The target was molybdenum cofactor guanylyltransferase.

Target sequence: MTEKSGRSYTTSHRRNHSMTMPLPPCSVLLLAGGRGQRMGGHDKGLLEWRGKPLIAHLHAVTRPITSDLIISCNRNTERYALYADHVVHDDRPDFPGPLAGIRAGLAVARHGWLLILPCDAPLVDAALLYSMRQHASAHPERPLLLRQGQQWEPLFCLIPKSLEPALERAWQDGERSPRRVFLAHEATVLQCASGDSRLANLNTPRLLEQFPT

Starting minibinder sequence: MLAELEEEFNALYDRMTPEEQEEVSEIFKDRMQVIEAARKEDPAAYEELIQALRQFIRALRRRLAAR

Predicted structure:
């Protein structure tokens, strides 16, 4: 139960109202960066799947839930800017991995929560995002990680902006794993079934075969 | 102000290929829905979303100029 403002009467809250109250605002960060540019690979977020770039699928499901949509990328900035309110870069010369993009997005996030998704999971749906936000609101100030079966999914997470100083300390100490940072700060877990298609990424051969373009 | 941005978008839209038009029209529609929702309920978000819309239009203009 959130504290009520002011000196209004305090009455028993009806359970129905808690189910219909708006969830706390969140910024959304889509991770489209990486080392593909340095290794000559394609920009995964712009690969087409079912007639649209992967980032467009994530844009469609995330746009309605936030006023602060952020994309982390290192190339194709003008294309990604079409899909975001802000574009950030993680152009560290030492190849920092996904935690660098998370740092960059967290620095500009306007809301107290940052919902993070990888760009290569086009089957993310509104129900998953709602479950993540509902779970996080029940566990304030703790990061949320997803897990499917026995497998951690650390790029599907929802973190409080108040984690930023701790994330910065871990980064300065050489940490590069989002999973290790979040677990060190009492992350809660949203458990999904093994093989949940909403968490499948484009690199999975079965996703490509089961969901052709 | 919003109407002026819509006019600028329409002018750029008319210069695009059908494939570009399809992609951009969905993005623009989605942005307008979020902007309209914020107008009554979140004035600070509304102002920021208006600035983001300006950046979107600038990005479209640069993209068209580059080809």
């Amino acid at each position: 139960m959130t504290e009520k403002s002011g000196r209004s009467y305090t009455t028993s809250h009806r359970r129905n109202h808690s189910m219909t109250m708006p969830l706390p605002p969140c910024s959304v960060l889509l991770l489209a960066g990486g080392r593909g540019q340095r290794m000559g690979g394609h920009d995964k977020g712009l690969l087409e799947w079912r007639g649209k770039p992967l980032i467009a699928h994530l844009h469609a499901v995330t746009r309605p839930i936030t006023s602060d949509l952020i994309i982390s990328c290192n190339r194709n900035t003008e294309r990604y800017a079409l899909y975001a309110d802000h574009v950030v870069h993680d152009d560290r010369p030492d190849f920092p991995g996904p935690l660098a993009g998370i740092r960059a997005g967290l620095a500009v996030a306007r809301h107290g929560w940052l919902l993070i998704l990888p760009c290569d999971a086009p089957l993310v749906d509104a129900a998953l995002l709602y479950s993540m936000r509902q779970h996080a609101s029940a566990h304030p100030e703790r990061p949320l990680l997803l897990r499917q079966g026995q497998q951690w999914e650390p790029l599907f997470c929802l973190i409080p902006k108040s984690l930023e100083p701790a994330l910065e300390r871990a980064w300065q100490d050489g940490e590069r794993s989002p999973r290790r940072v979040f677990l060190a700060h009492e992350a809660t877990v949203l458990q999904c079934a093994s093989g949940d298609s909403r968490l499948a990424n484009l690199n999975t051969p079965r996703l490509l075969e089961q969901f052709p373009t | 102000m919003l109407a002026e941005l819509e006019e600028e978008f329409n002018a750029l839209y008319d210069r695009m290929t059908p494939e570009e038009q399809e992609e951009v029209s969905e993005i623009f529609k989605d942005r307008m829905q979020v902007i309209e929702a914020a107008r009554k309920e979140d004035p600070a978000a509304y102002e920021e979303l208006i600035q983001a819309l300006r950046q979107f239009i600038r990005a479209l203009r640069r993209r068209l100029a580059a080809r």

All structures and binding outcomes described here were computed, not measured.

The first candidate substituted V to A at position 34, in the binder's second helix. Per the model, binding moved sharply upward relative to the starting design. V34 had rested against target R63, which alanine only grazed. Elsewhere, binder E48 gained contact with target S67 and a hydrogen bond to target H111, and binder R63 settled against target L82. The smaller side chain may have let the helices seat more closely. A34 was carried forward.

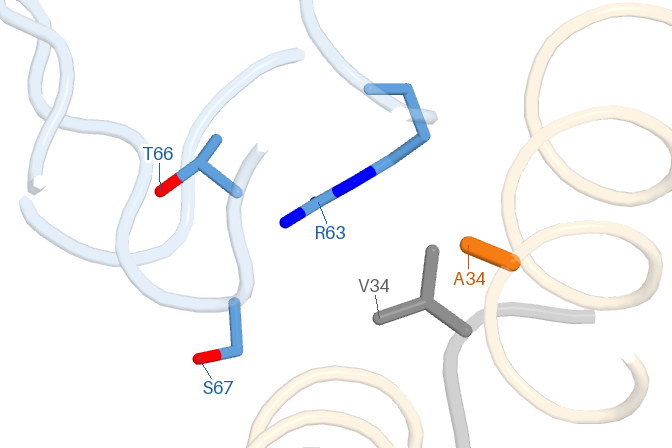
V to A at position 34 beside target R63, T66 and S67, with the old side chain gray, the new one orange and target residues blue. Only one of the repeated predictions is pictured each time, with dashes for its possible hydrogen bonds; some don't hold up in repeat predictions, and the text doesn't count them.

The next candidate combined D to R at position 30, E to A at 48, Q to G at 55 and L to F at 60. Against the best design so far, it likely lost heavily on binding. Binder D30 had lightly touched target H59, A60 and R63. In the third helix, E48 had hydrogen-bonded to target S67 and H111, Q55 had brushed target D85, and L60 had leaned on target L82. The variant could not be placed reliably, and no single substitution could be blamed.

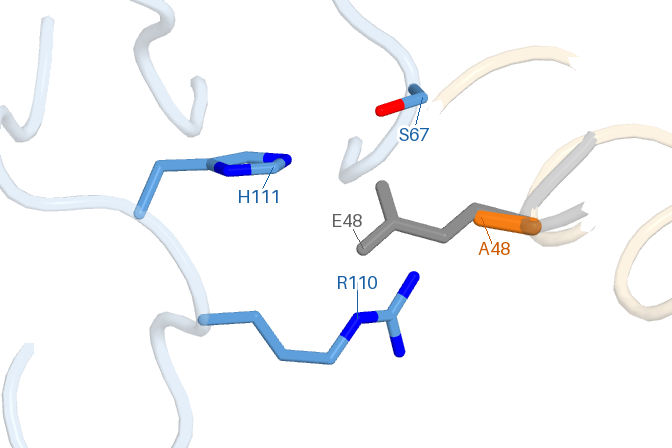
E to A at position 48, overlaid on the earlier design's pose, with target S67, R110 and H111.

With F to Y at position 56, in the third helix, affinity was predicted to fall steeply. F56 had lain against target L82, and the tyrosine variant had no dependable bound arrangement. The added hydroxyl may have been poorly suited to this nonpolar contact.

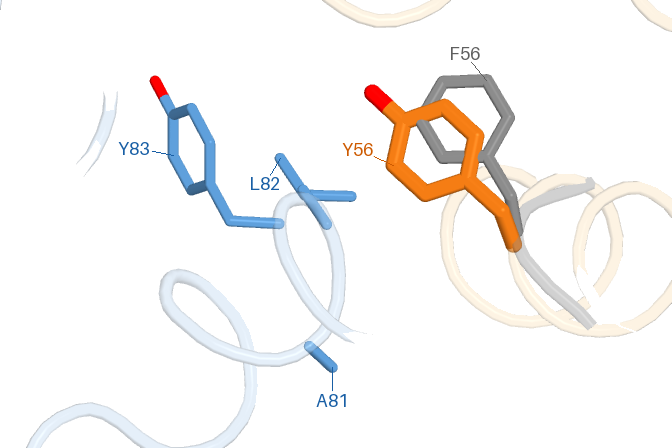
F to Y at position 56, overlaid on the earlier design's pose, with target A81, L82 and Y83.

Substituting L to Y at position 60 was likely very detrimental to binding relative to the best design so far. L60, one helical turn from binder F56, had also contacted target L82. No trustworthy complex emerged, so crowding by the larger, more polar ring was only a possible explanation.

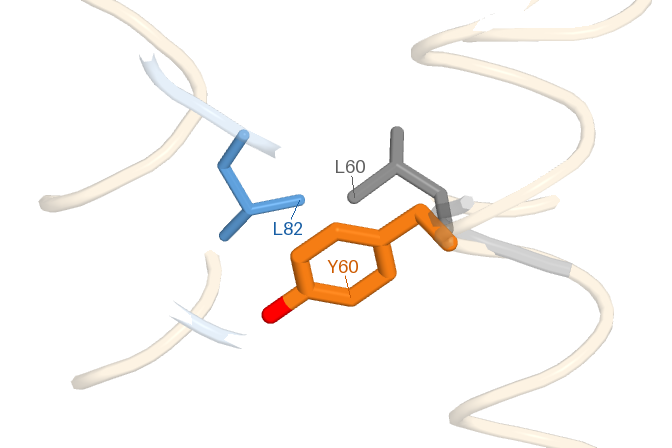
L to Y at position 60, overlaid on the earlier design's pose, with target L82.

After E to M at position 23, in the second helix, modelled binding moved far downward. E23 had formed a salt bridge with target R79 and had both hydrogen-bonded to and rested on target Y83. The variant's placement was uncertain, but methionine lacks the carboxylate behind those polar interactions, which plausibly accounted for the loss.

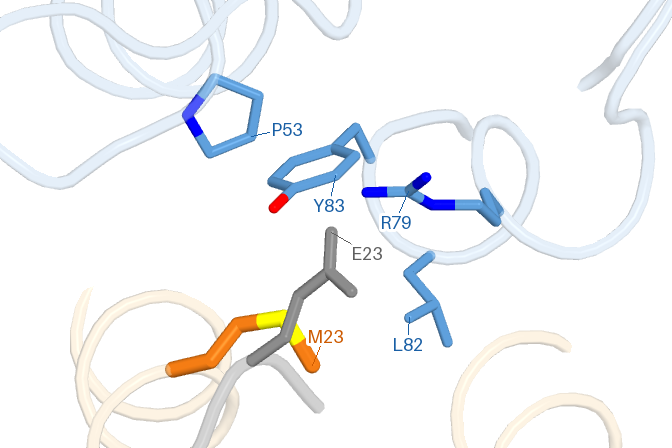
E to M at position 23, with target P53, R79, L82 and Y83.

Another candidate joined E to Y at position 23, D to H at 30, A to W at 59 and R to M at 63. It likely lost to the best design so far by a wide margin on binding. Besides altering the E23 and D30 sites, it replaced binder A59, which had skimmed target L82, and binder R63, which had touched L82 close to the like charge of target R79. No reliable pose was found. Removal of E23 may have sufficed, given the methionine result, but the effects were not separated.

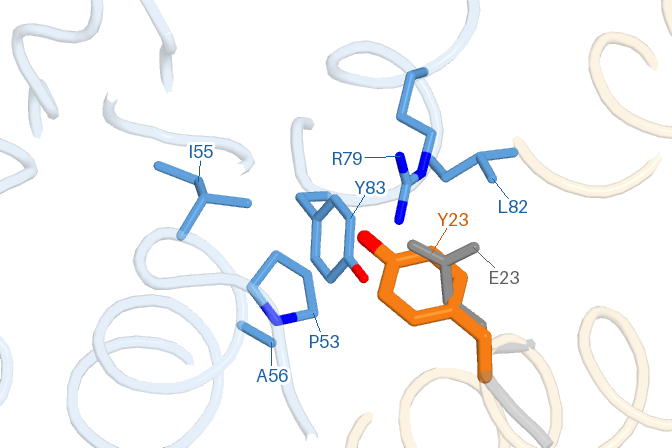
E to Y at position 23, overlaid on the earlier design's pose, with target residues including P53, R79, L82 and Y83.

With D to V at position 30, in the second helix, affinity was expected to rise. Aspartate had made only glancing contact with target H59, A60 and R63, whereas valine nestled against all of them, and binder A34 now sat firmly against target R63. This patch appeared to reward nonpolar packing more than a negative charge, despite its arginine. V30 joined A34 in the best design so far.

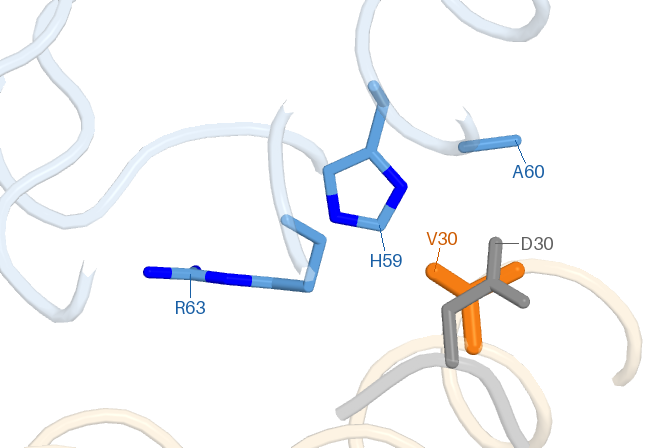
D to V at position 30, with target H59, A60 and R63.

Substituting A to G at position 34 was likely detrimental to binding relative to that new design. The alanine methyl had pressed on target R63, which glycine scarcely reached, and glycine also tends to destabilize helices. Together with the earlier valine result, this suggested that the site suited a small side chain better than none.

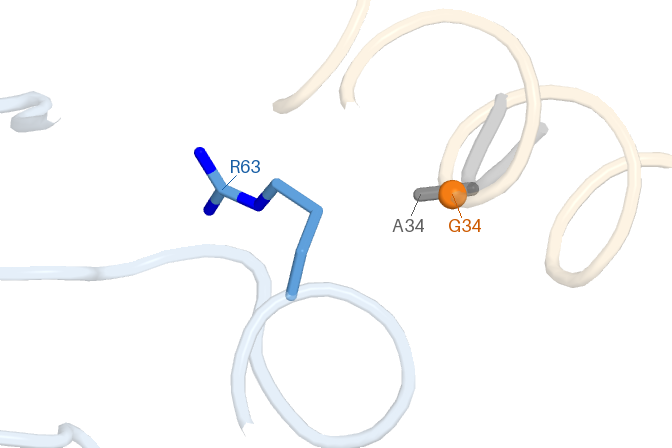
A to G at position 34, with target R63.

Per the model, E to I at position 23 moved binding sharply downward from the best design so far. The salt bridge to target R79 and hydrogen bond to target Y83 gave way to faint contact with target L82 and Y83. Binder R31 also lost its hydrogen bonds to the backbone of target L82 and A84, and binder L60 came away from L82. New contacts between binder R63 and target E78 evidently did not compensate. As with methionine, a nonpolar side chain seemed unable to anchor this end of the helix.

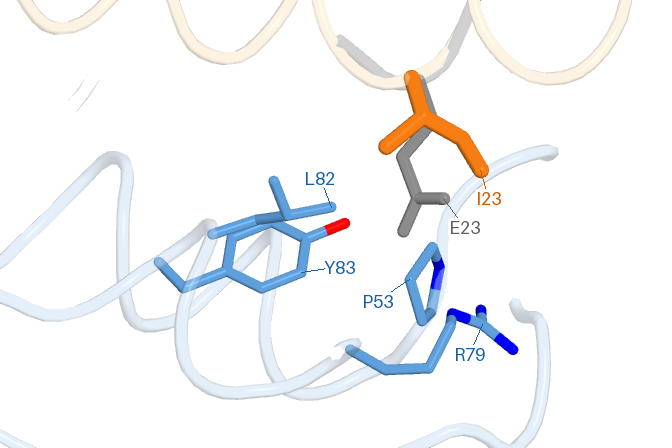
E to I at position 23, with target P53, R79, L82 and Y83.

F to Y at position 56 was then tried again, now with V30 present. Against the best design so far, it likely lost badly on binding. Tyrosine lay against target L82 just as phenylalanine had, so the contacts did not explain the result. A cost for burying the hydroxyl would fit both attempts.

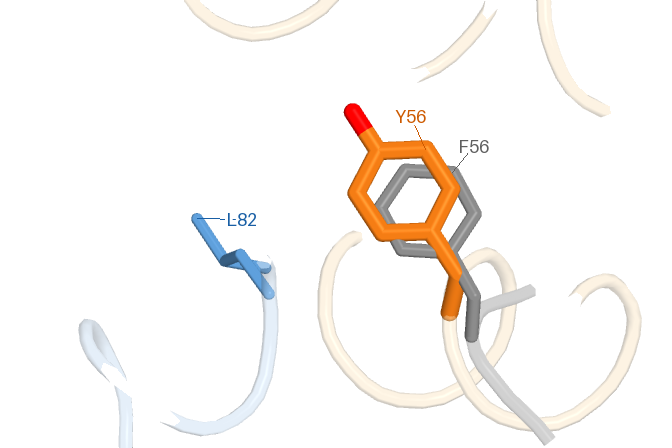
F to Y at position 56, with target L82.

With E to D at position 26, in the second helix, affinity was predicted to hold about steady. Both acids formed a salt bridge with target K52, suggesting that this pairing tolerated a shorter side chain, perhaps because lysine is flexible. E26 was retained.

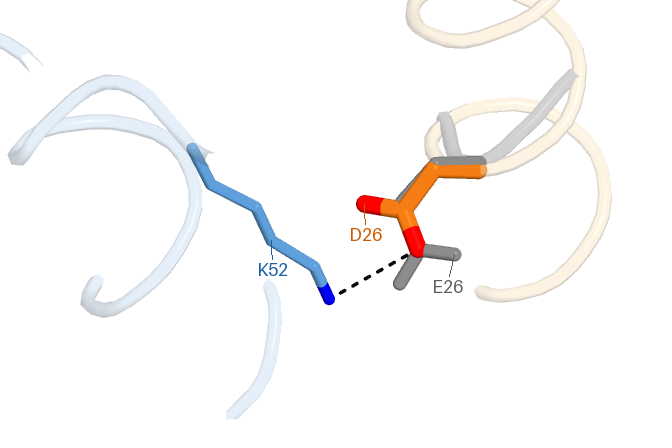
E to D at position 26, with target K52.

Substituting E to Q at position 20 was likely neutral for binding relative to the best design so far. Neither residue at this second-helix site made lasting contact with the target, consistent with the charge mattering little there. The substitution was not kept.

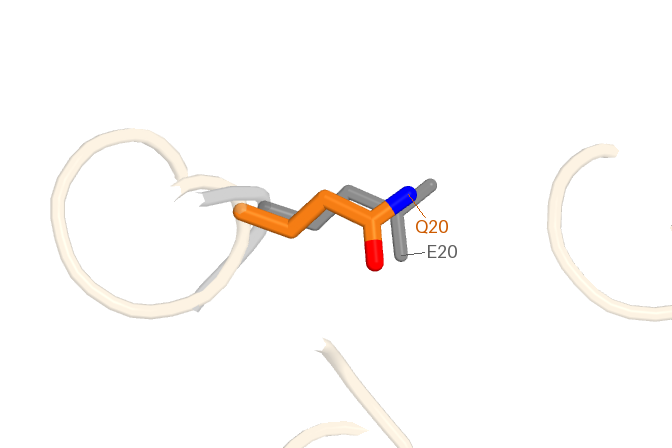
E to Q at position 20, with no target residue near enough to be drawn.

After R to Q at binder position 63, in the third helix, computed binding moved neither clearly up nor down. Arginine had rested on target L82, while glutamine instead lay against target E78 and hydrogen-bonded to its backbone. The exchange appeared roughly even, and the binder kept R63.

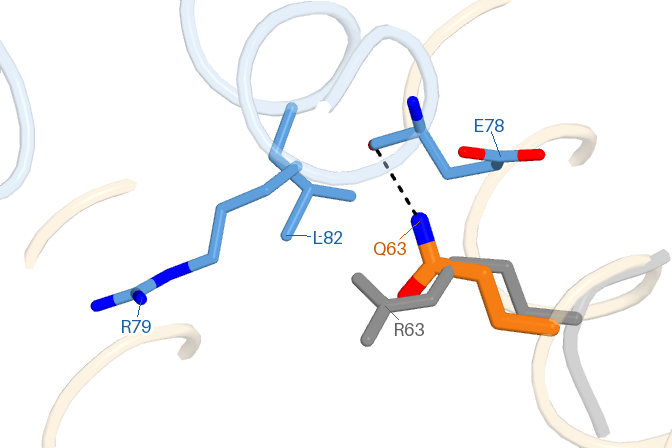
R to Q at binder position 63, with target E78, R79 and L82.

Against the best design so far, A to D at position 34 likely lost by a large margin on binding. A34 had fitted against target R63. Although aspartate could in principle pair with that arginine, the variant found no convincing placement. A snug site that suited alanine better than valine may have lacked room for a charged group and its surrounding water.

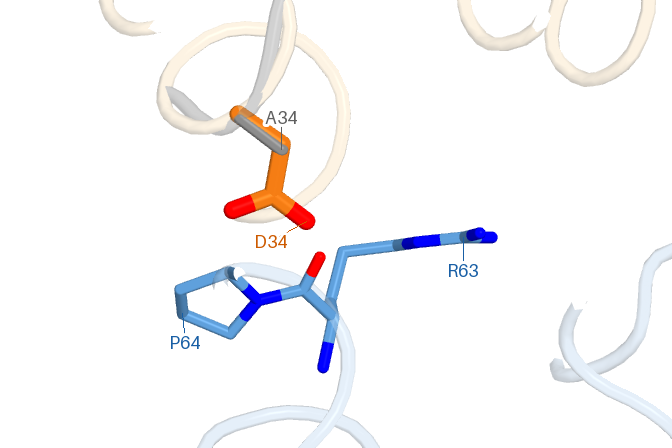
A to D at position 34, overlaid on the earlier design's pose, with target R63 and P64.

With R to A at position 31, in the second helix, affinity was expected to drop greatly. R31 had formed a salt bridge with target D85 and hydrogen bonds to the backbone of target L82 and A84. An alanine side chain can supply none of these, and the bound arrangement became uncertain. Those interactions apparently outweighed any repulsion between R31 and the nearby target R63.

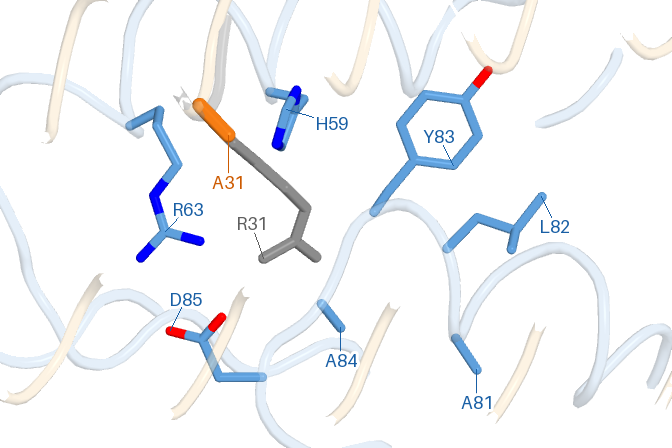
R to A at position 31, overlaid on the earlier design's pose, with target residues including R63, L82, A84 and D85.

Substituting V to G at position 30 was likely highly detrimental to binding relative to the best design so far. Valine's close fit against target H59, A60 and R63 shrank to a marginal contact with that arginine. The lost packing, perhaps compounded by a more flexible helix, was the probable cause.

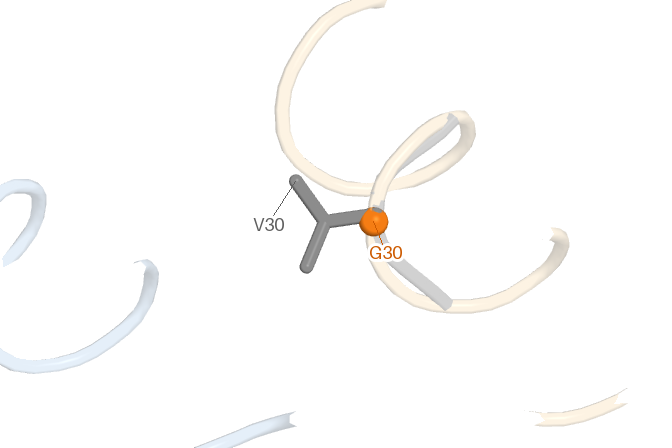
V to G at position 30, with the previous binder overlaid on the new pose and no target residue near enough to be drawn.

A further candidate combined L to F at position 2, E to A at 41, I to V at 50 and A to L at 59. Per the model, binding moved upward from the best design so far. Positions 2, 41 and 50, in the first, second and third helices respectively, had no persistent target contact before or after. A59 had none in the preceding design either, but L59 reached from the third helix onto target A81 and L82, while binder L60 lost its contact with L82. The new leucine packing was a plausible source of the gain, although no candidate isolated it. All four substitutions were kept.

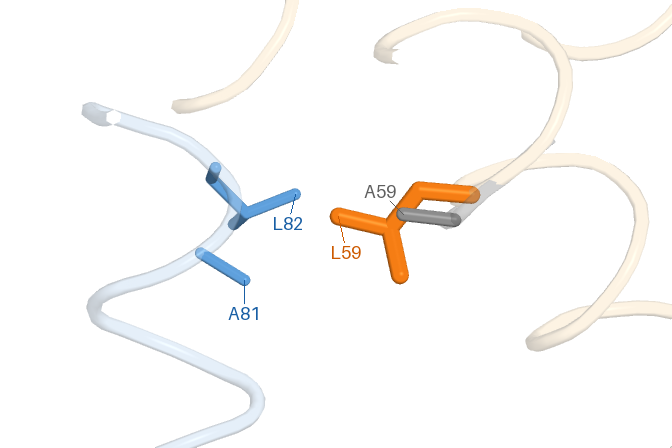
A to L at position 59, with target A81 and L82.

This candidate was the best design overall, differing from the start by F2, V30, A34, A41, V50 and L59. It was predicted to bind far better than the starting design, and its interface was modelled with confidence.

Final sequence: MFAELEEEFNALYDRMTPEEQEEVSEIFKVRMQAIEAARKADPAAYEELVQALRQFIRLLRRRLAAR

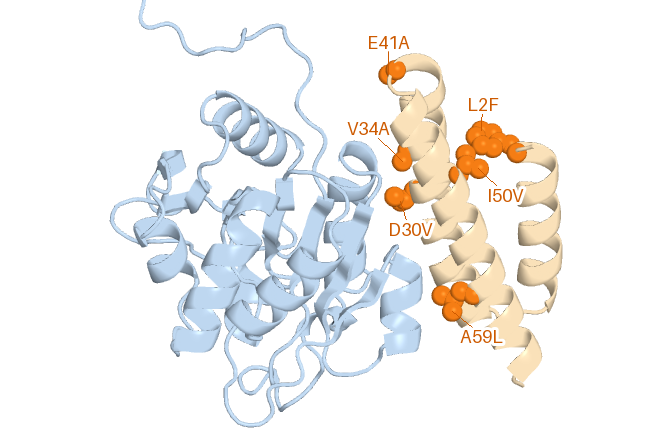
The whole final complex, with the target pale blue, the binder pale orange and side chains that differ from the start shown as orange spheres.

Overall, the predictions favored polar anchors around a nonpolar contact centered on target L82. On the binder's second helix, they favored glutamate at 23 for target R79 and Y83, and arginine at 31 for target D85 and the adjacent backbone. They also favored compact nonpolar residues facing target R63: valine at 30, which also covered target H59 and A60, and alanine at 34. Binder I27, F56 and L59 gathered around target L82, with phenylalanine preferred to tyrosine at 56 and leucine at 59 supported only in combination. Either acid served at 26 opposite target K52, and binder positions 20 and 63 tolerated glutamine. In the final model, binder E48 engaged target S67, R110 and H111, binder L49 touched target S67, and binder Q55 hydrogen-bonded to the backbone of target D85, though these positions, like 27, were never varied alone. The predictions disfavored nonpolar replacements at 23, alanine at 31, glycine at 30 or 34, valine or aspartate at 34, and tyrosine at 56 or 60.